The starting design was a 66-residue, three-helix minibinder set against a fibronectin type III domain-containing protein from Corallibacter.

Target sequence: MKKFFYVTLAFLTMLSCAKDDDGNIVPIPFQNCLQPHNLDASSITTTSAVIEWSDRNDSNFFNLEFGLNGFQLGTGSRINVNSDNVQLIDLEPNTPYDFYVRSNCGGNDYSDWSGPSSFVTD

Starting binder: SELDRLLRELRELVRGSKSPTAHYFFRRAERVVEAIKKTDDPEDREFLMEQLRWYAEKVIKRVRQQ

Backbone model:
Amino acid sequence: MKKFFYVTLAFLTMLSCAKDDDGNIVPIPFQNCLQPHNLDASSITTTSAVIEWSDRNDSNFFNLEFGLNGFQLGTGSRINVNSDNVQLIDLEPNTPYDFYVRSNCGGNDYSDWSGPSSFVTD
Amino acid sequence: SELDRLLRELRELVRGSKSPTAHYFFRRAERVVEAIKKTDDPEDREFLMEQLRWYAEKVIKRVRQQ
């Protein structure tokens, strides 16, 4: 059930009493969807790895694409991520992988891809 | 719709706010609602609903900090 929307909204409707602006929104530093940086892999096993990065937009949503070392972006396994890290599982042992990450800032507003970054399973 | 009602309530919150960041998050929420309306796949819709909640909460938080 999607009760979160109603509870949150009901609580705040009593707080909306400030004056309207003229309808124009001043540009802010978050209007550009910035690509993640500090891509890294850790906690590597024979079949898994933790992938992490830095969120530059306070957006918390990303696309990750990974595949065997040297794969062409667009041909790999693509996943939606709702944090600044994710565990990849069911990987092949002793195998080099590449990955790319981009920010998803809402709807169809994506950053450039960062990567490739690489790791090797044990 | 419930999505249009949410946007109307968020719009009223940001209309009363001088925070450019609150307006920015509201514009993000609008884009996510438009994407939800065009999406049939349940898994994709659930991901977009999570994103909408994220931006709605960001709007509310920024308005409360004013």

Binder helix 1 lay along target F5, Y6, L9 and L12, while helix 2 reached target F30 and the loop from C105 to D109. Helix 3 ran across target F61 and its neighbouring loops. All structures here, and all gains, losses and ties, are computational estimates rather than measurements. Each variant was built on the best design so far, called the reference.

The first variant made the change E2→I in helix 1, where the glutamate had rested on target Y6 and hydrogen-bonded to it. This binder was predicted to be a comparable hit to the reference and was set aside. The pose shifted and isoleucine found no lasting partner, suggesting that the Y6 contact was dispensable.

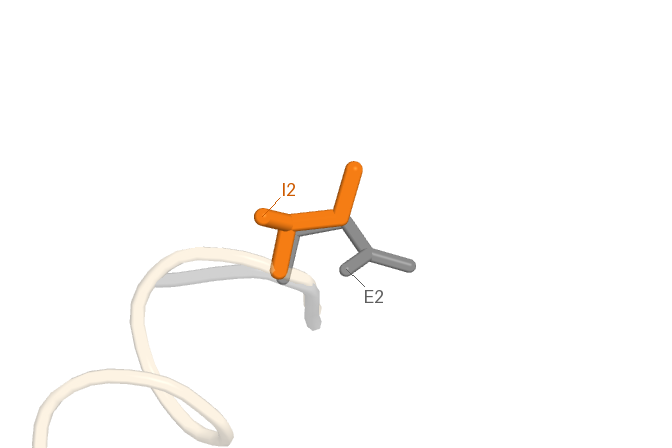
E2→I, with no target residue near enough to draw; close-ups show old side chains in gray, new ones in orange and target residues in blue. These views use one predicted model apiece and draw its polar contacts as dashes; only those that persist from model to model count as bonds in the text.

R15→E came with W54→F. Binder R15 had no stable contact, while W54 lay against target S59, N60 and F61 and bonded to the D58 backbone. The target was expected to find this an unchanged partner, so the reference stood. Phenylalanine lost the hydrogen bond but kept the packing, which apparently sufficed.

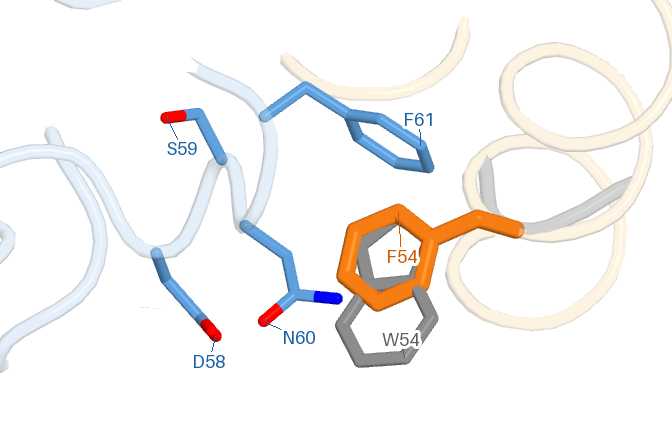
W54→F beside target D58, S59, N60 and F61.

E2→W and A35→V replaced the glutamate on target Y6 and a helix 2 alanine that grazed target G107. Together they had essentially no effect on predicted binding and were not kept. Valine settled against G107, whereas tryptophan made no persistent contact.

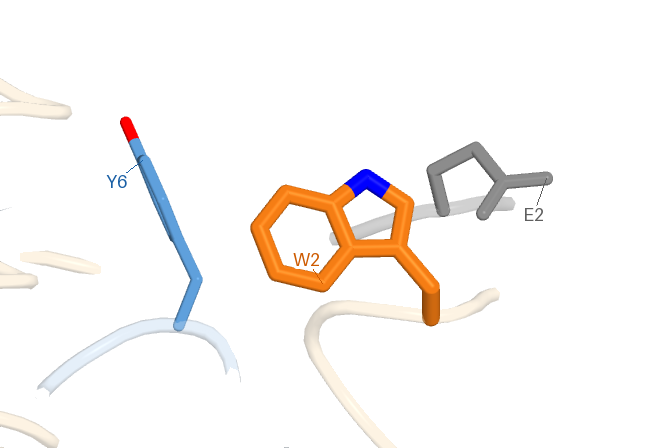
E2→W near target Y6.

E50→M altered a helix 3 glutamate that lay on target F61 and hydrogen-bonded to target N82. The result was a stronger predicted hit and became the reference. Methionine kept only the F61 contact, and the pose shifted. A nonpolar side chain probably suited that aromatic ring better than a carboxylate, which is costly to shield from water.

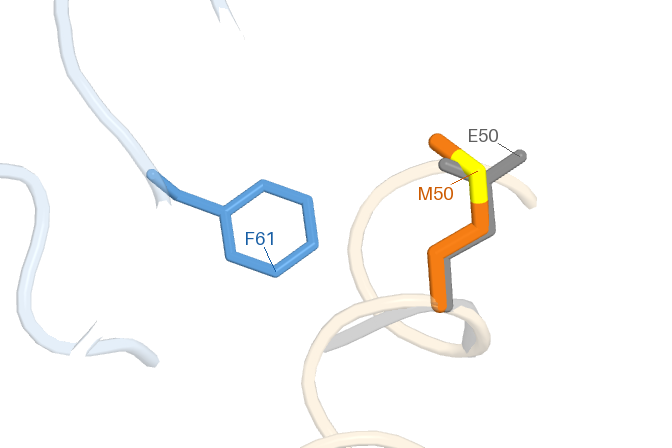
E50→M beside target F61.

W54→Y and Y55→L changed neighbouring aromatics, the first covering target D58 to F61, the second touching target S59 and bonding to the C105 backbone. The modelled result was a partner of about equal strength, and neither change was retained. The new tyrosine kept the packing and bonded to the side chain and backbone of target D58, while leucine fell out of contact. A gain may have offset a loss.

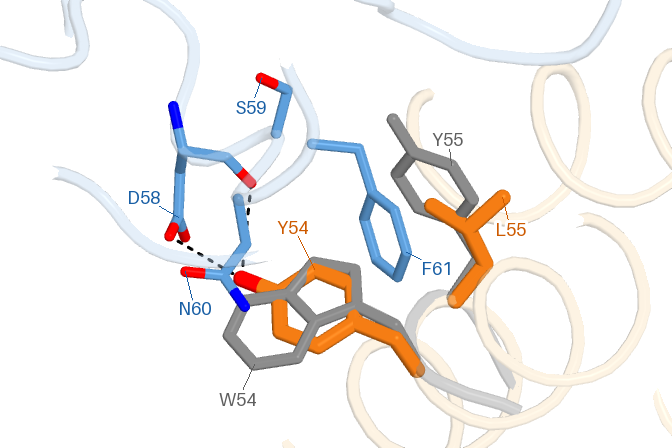
W54→Y and Y55→L with target D58, S59, N60 and F61.

In helix 2, F25→W and R31→N replaced a ring resting on target D58 and an arginine that skimmed target F30 and G107. The pair improved predicted binding and was carried forward. Tryptophan spanned target D58 and S59, and asparagine lightly met target G106 and G107. Binder F47 also gained target V81 and N82, and binder Y55 exchanged its bond to the target C105 backbone for one to S59. Broader packing may explain the gain, though neither change was tested alone.

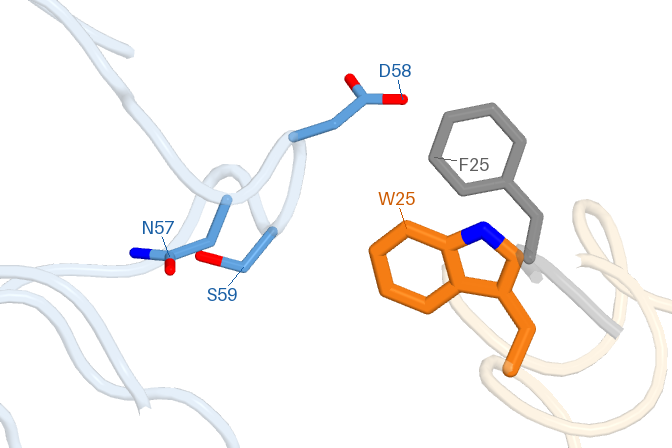
F25→W with target N57, D58 and S59.

Q51→M replaced a helix 3 glutamine that sat on target F61 and hydrogen-bonded to the backbone and side chain of target N104. This was computed to be a far weaker hit than the reference. Methionine touched target F61, N104, C105 and G106 but could not reproduce the amide's bonds, and binder Y55 lost its bonds to target S59 and N104. Extra packing seemed a poor substitute for that polar network.

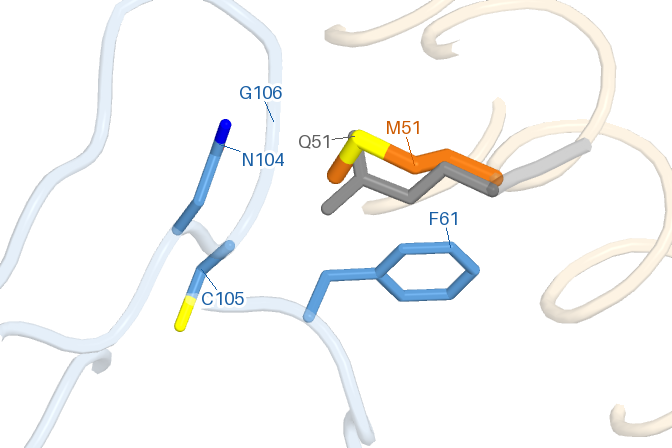
Q51→M among target F61, N104, C105 and G106.

G16→A, in a binder loop without regular target contact, accompanied M50→L on target F61. The target was predicted to find this an equivalent partner, and the reference stayed. Leucine also rested on F61, consistent with a site that accepts more than one hydrophobic shape.

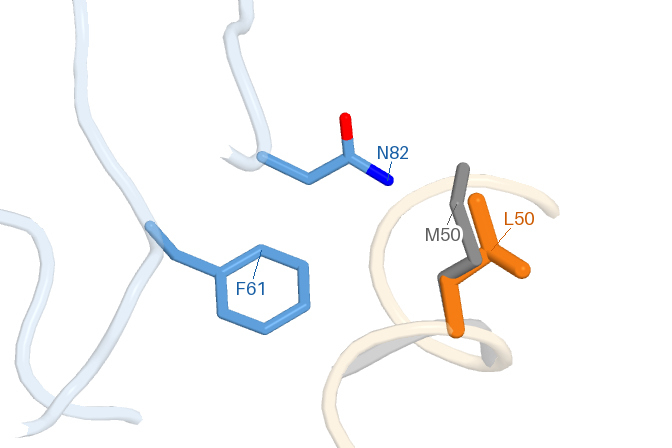
M50→L beside target F61 and N82.

Y24→L and V59→A trimmed a helix 2 tyrosine that brushed target P29 and Q31 and a helix 3 valine with no settled contact. They improved modelled binding and joined the reference. Leucine only grazed target Q31, alanine stayed out of contact, and binder R28 lost its salt bridge to target D109. The contacts did not explain this gain.

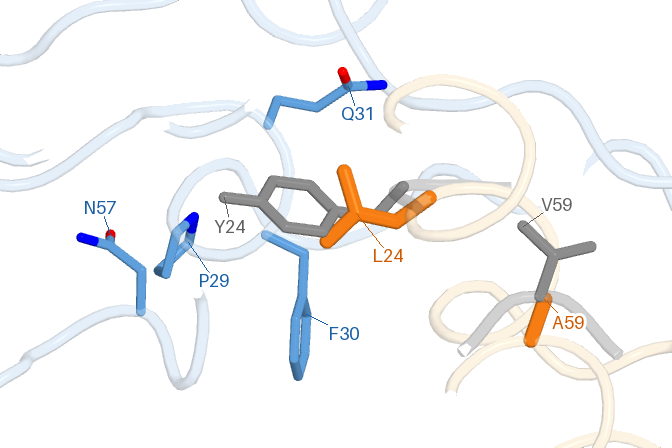
Y24→L and V59→A with target P29, F30, Q31 and N57.

V32→L and F47→Y enlarged a valine on target G106 and a phenylalanine lying across target F61, N80, V81 and N82. The binder was a much weaker predicted hit and was dropped. Leucine still met G106. Tyrosine bonded to the backbone of target F62 and V81 but gave up packing on V81 and N82, while binder Y55 slipped off target F61. Either the added hydroxyl or the bulkier leucine could have displaced the helices.

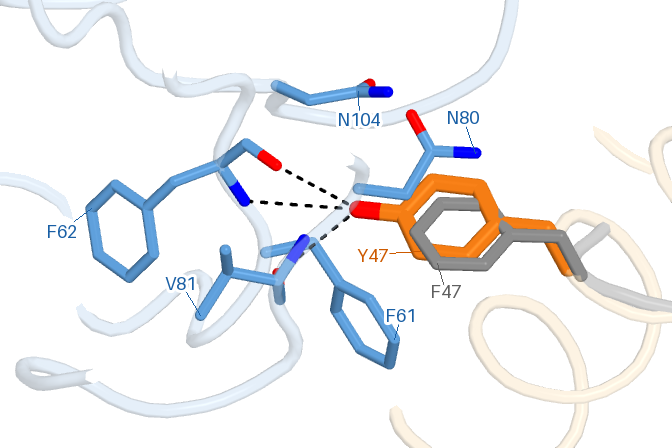
F47→Y with target F61, F62, N80, V81 and N104.

R15→L, at a position still without a steady partner, was paired with Y55→F. That tyrosine had bonded to the backbone of target S59 and N104 and leaned on S59, F61 and C105. The variant was expected to be about as tight a partner as the reference and was not adopted. Phenylalanine retained only the S59 and C105 packing, so the hydroxyl appeared expendable in this setting.

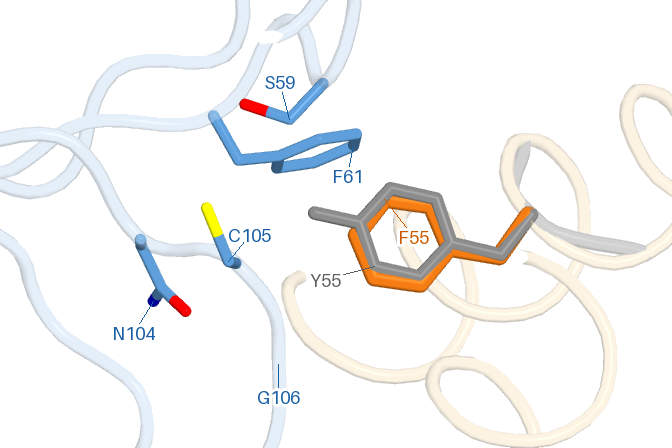
Y55→F with target S59, F61, N104, C105 and G106.

R28→T and Q51→L removed an arginine lying on target C105 and the glutamine that touched target F61 and bonded to N104. Together they severely impaired predicted binding and were discarded. The binder could not be placed reliably, so no new contacts could be read. Loss of the amide was a plausible cause, but the threonine may have contributed.

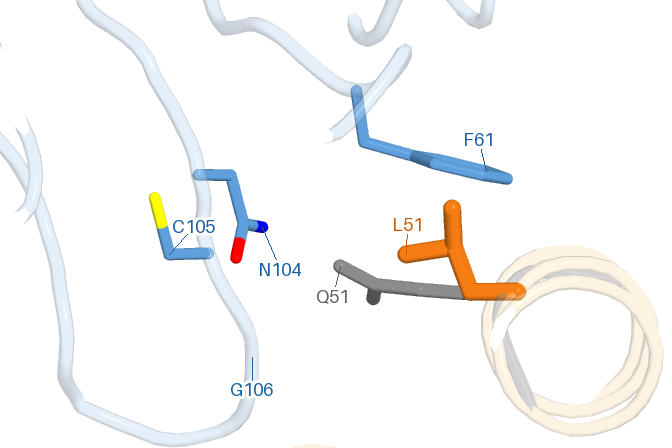
Q51→L laid onto the reference pose, with target F61, N104, C105 and G106.

V32→A and W54→S shrank the valine on target G106 and the tryptophan on target N60 and F61. This binder was modelled as a stronger hit and became the reference. Alanine skimmed target G106 and G107, and serine kept touching F61. Elsewhere, binder D44 gained a hydrogen bond to target N80, binder L48 reached target G107, and binder Q51 met target G106. The smaller side chains, singly or together, may have let helix 3 seat more closely.

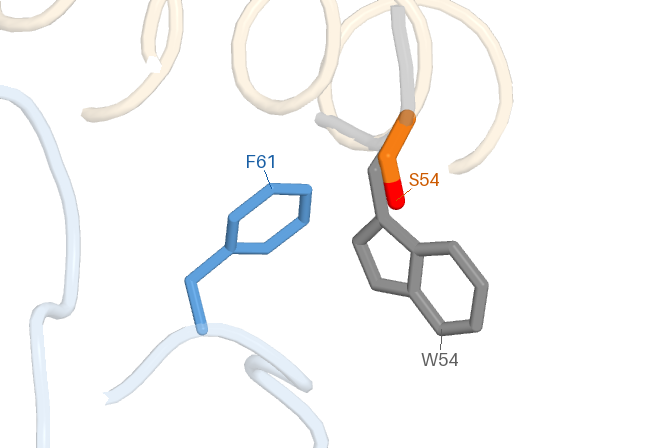
W54→S beside target F61.

Q51→M was tried on this new reference, where the glutamine lay on target F61 and G106 and bonded to N104 and the G107 backbone. The target was predicted to find it a far looser partner. The pose held and methionine packed against target F61, N104 and G106, but the amide's bonds vanished, as did the bond from binder Y55 to target S59. This pointed to hydrogen bonding as the glutamine's main contribution.

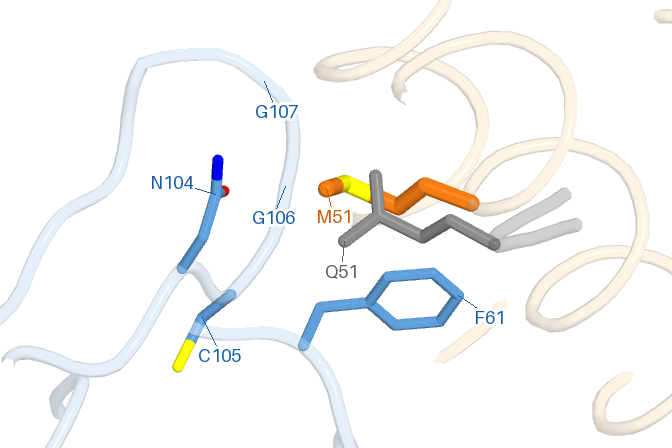
Q51→M with target F61, N104, C105, G106 and G107.

L48→Q was combined with Q51→M, changing the leucine on target G107 along with the glutamine bonded to target N104 and G107. The pair greatly impaired computed binding. The new glutamine bonded to target N108 and the G107 backbone, methionine touched target F61 and N104, and binder D44 let go of target N80. An amide one helical turn away apparently could not stand in for the original.

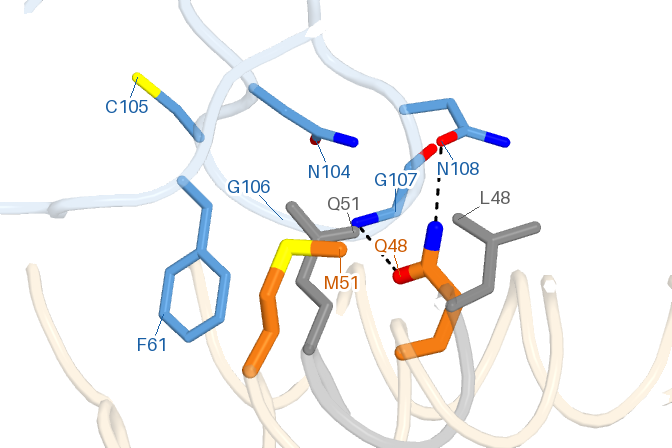
Q51→M and L48→Q with target F61 and N104 through N108.

Y55→F was then made alone. Here the tyrosine covered target S59, F61, C105 and G106 and bonded to the S59 and N104 backbone. The binder was a weaker predicted hit than the reference. Phenylalanine preserved the packing without the bonds, and binder L48 left target G107. Since earlier replacements of this tyrosine had been tolerated, the hydroxyl's value probably depended on the pose or on the accompanying changes.

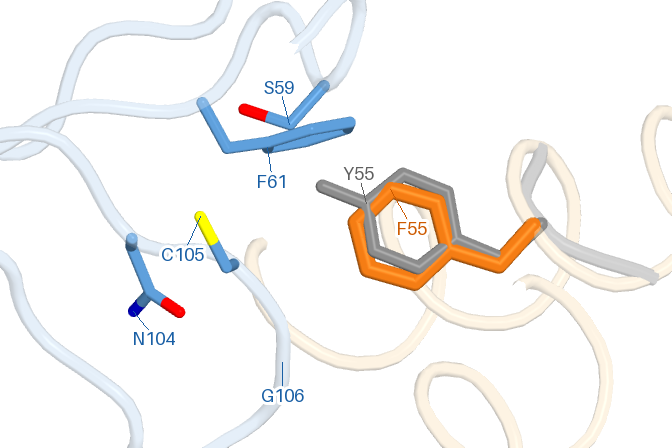
Y55→F among target S59, F61, N104, C105 and G106.

L48→Q by itself replaced the leucine resting on target G107. The target was expected to find this a much looser partner. Glutamine held no lasting contact, and binder L24 parted from target Q31. Leucine likely offered a nonpolar surface that fitted against the glycine, which has no side chain to cover its backbone.

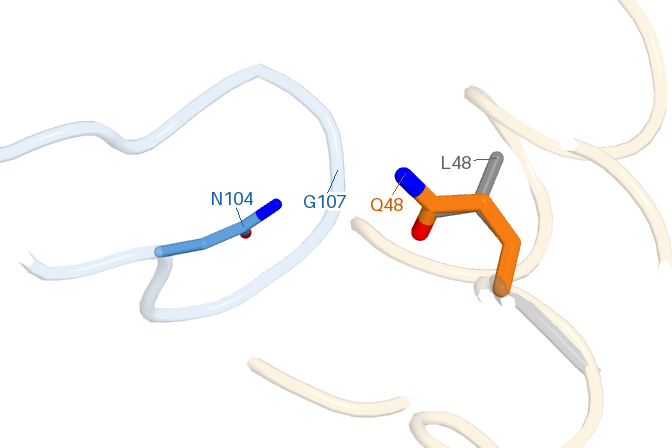
L48→Q near target N104 and G107.

D44→E joined L48→Q, lengthening the aspartate bonded to target N80 while replacing the leucine on target G107. These changes sharply impaired predicted binding, leaving the reference in place. Glutamate kept the N80 bond, but glutamine again found no stable partner. Given its effect alone, L48→Q was probably enough to account for the loss.

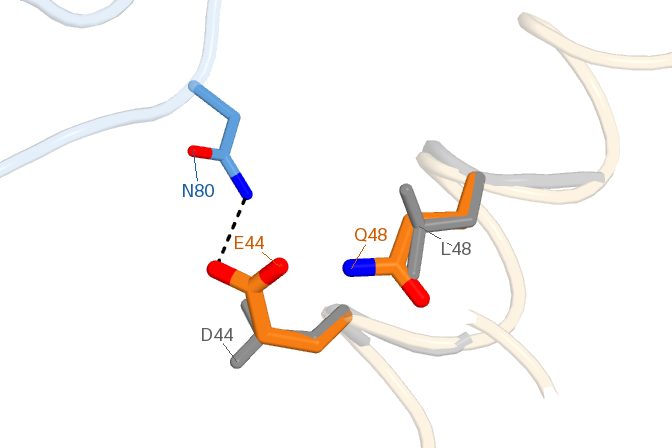
D44→E and L48→Q with target N80.

P20→E, at a helix 2 position without sustained target contact, came with Q51→M at the glutamine bonded to target N104 and G107. The binder was computed to be a far weaker hit and was not kept. Glutamate stayed unengaged and methionine lay on target F61, N104 and G106. Binder L48 lost target G107, and binder Y55 lost its bond to target S59. The missing amide was again the likeliest cause.

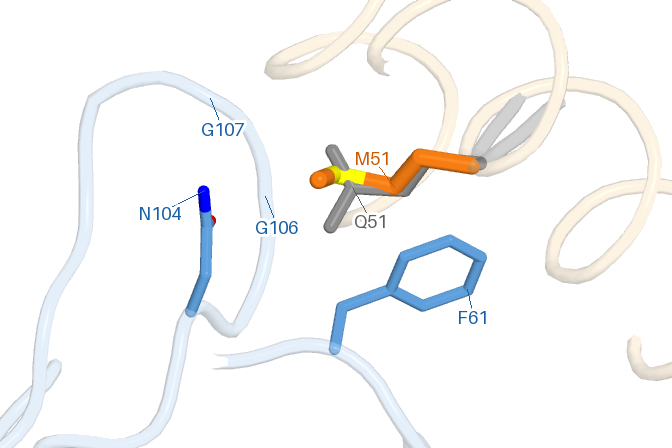
Q51→M with target F61, N104, G106 and G107.

The best design overall carried Y24→L, F25→W, R31→N, V32→A, E50→M, W54→S and V59→A. It was predicted to bind far better than the start, with a confidently modelled interface.

Final binder: SELDRLLRELRELVRGSKSPTAHLWFRRAENAVEAIKKTDDPEDREFLMMQLRSYAEKAIKRVRQQ

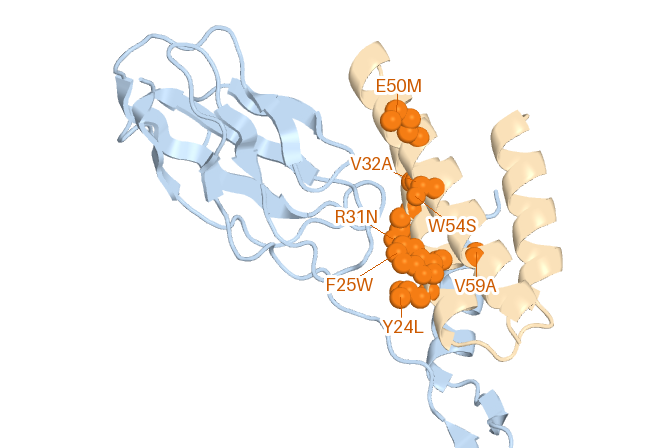
The whole final complex, with the target pale blue, the binder pale orange and side chains that differ from the start as orange spheres.

The predictions favored a binder whose helix 3 covered target F61 and fitted closely against the target loop from N104 to G107. The clearest preferences were glutamine at binder position 51, hydrogen-bonding to that loop, and leucine at 48, lying on target G107. Binder position 50 did best with a hydrophobic side chain, methionine or leucine, on target F61. In the final pose, position 55 preferred tyrosine, whose hydroxyl could reach the target backbone. Around this core, binder F47 covered target N80 to N82, binder D44 bonded to target N80, and binder W25 and K58 met target D58. The original helix 1 contacts were absent by the end.

The predictions also favored small residues at binder positions 32 and 54, though these were only tested as a pair. They weighed most heavily against a nonpolar replacement at 51, glutamine at 48, and the bulkier combination of leucine at 32 with tyrosine at 47.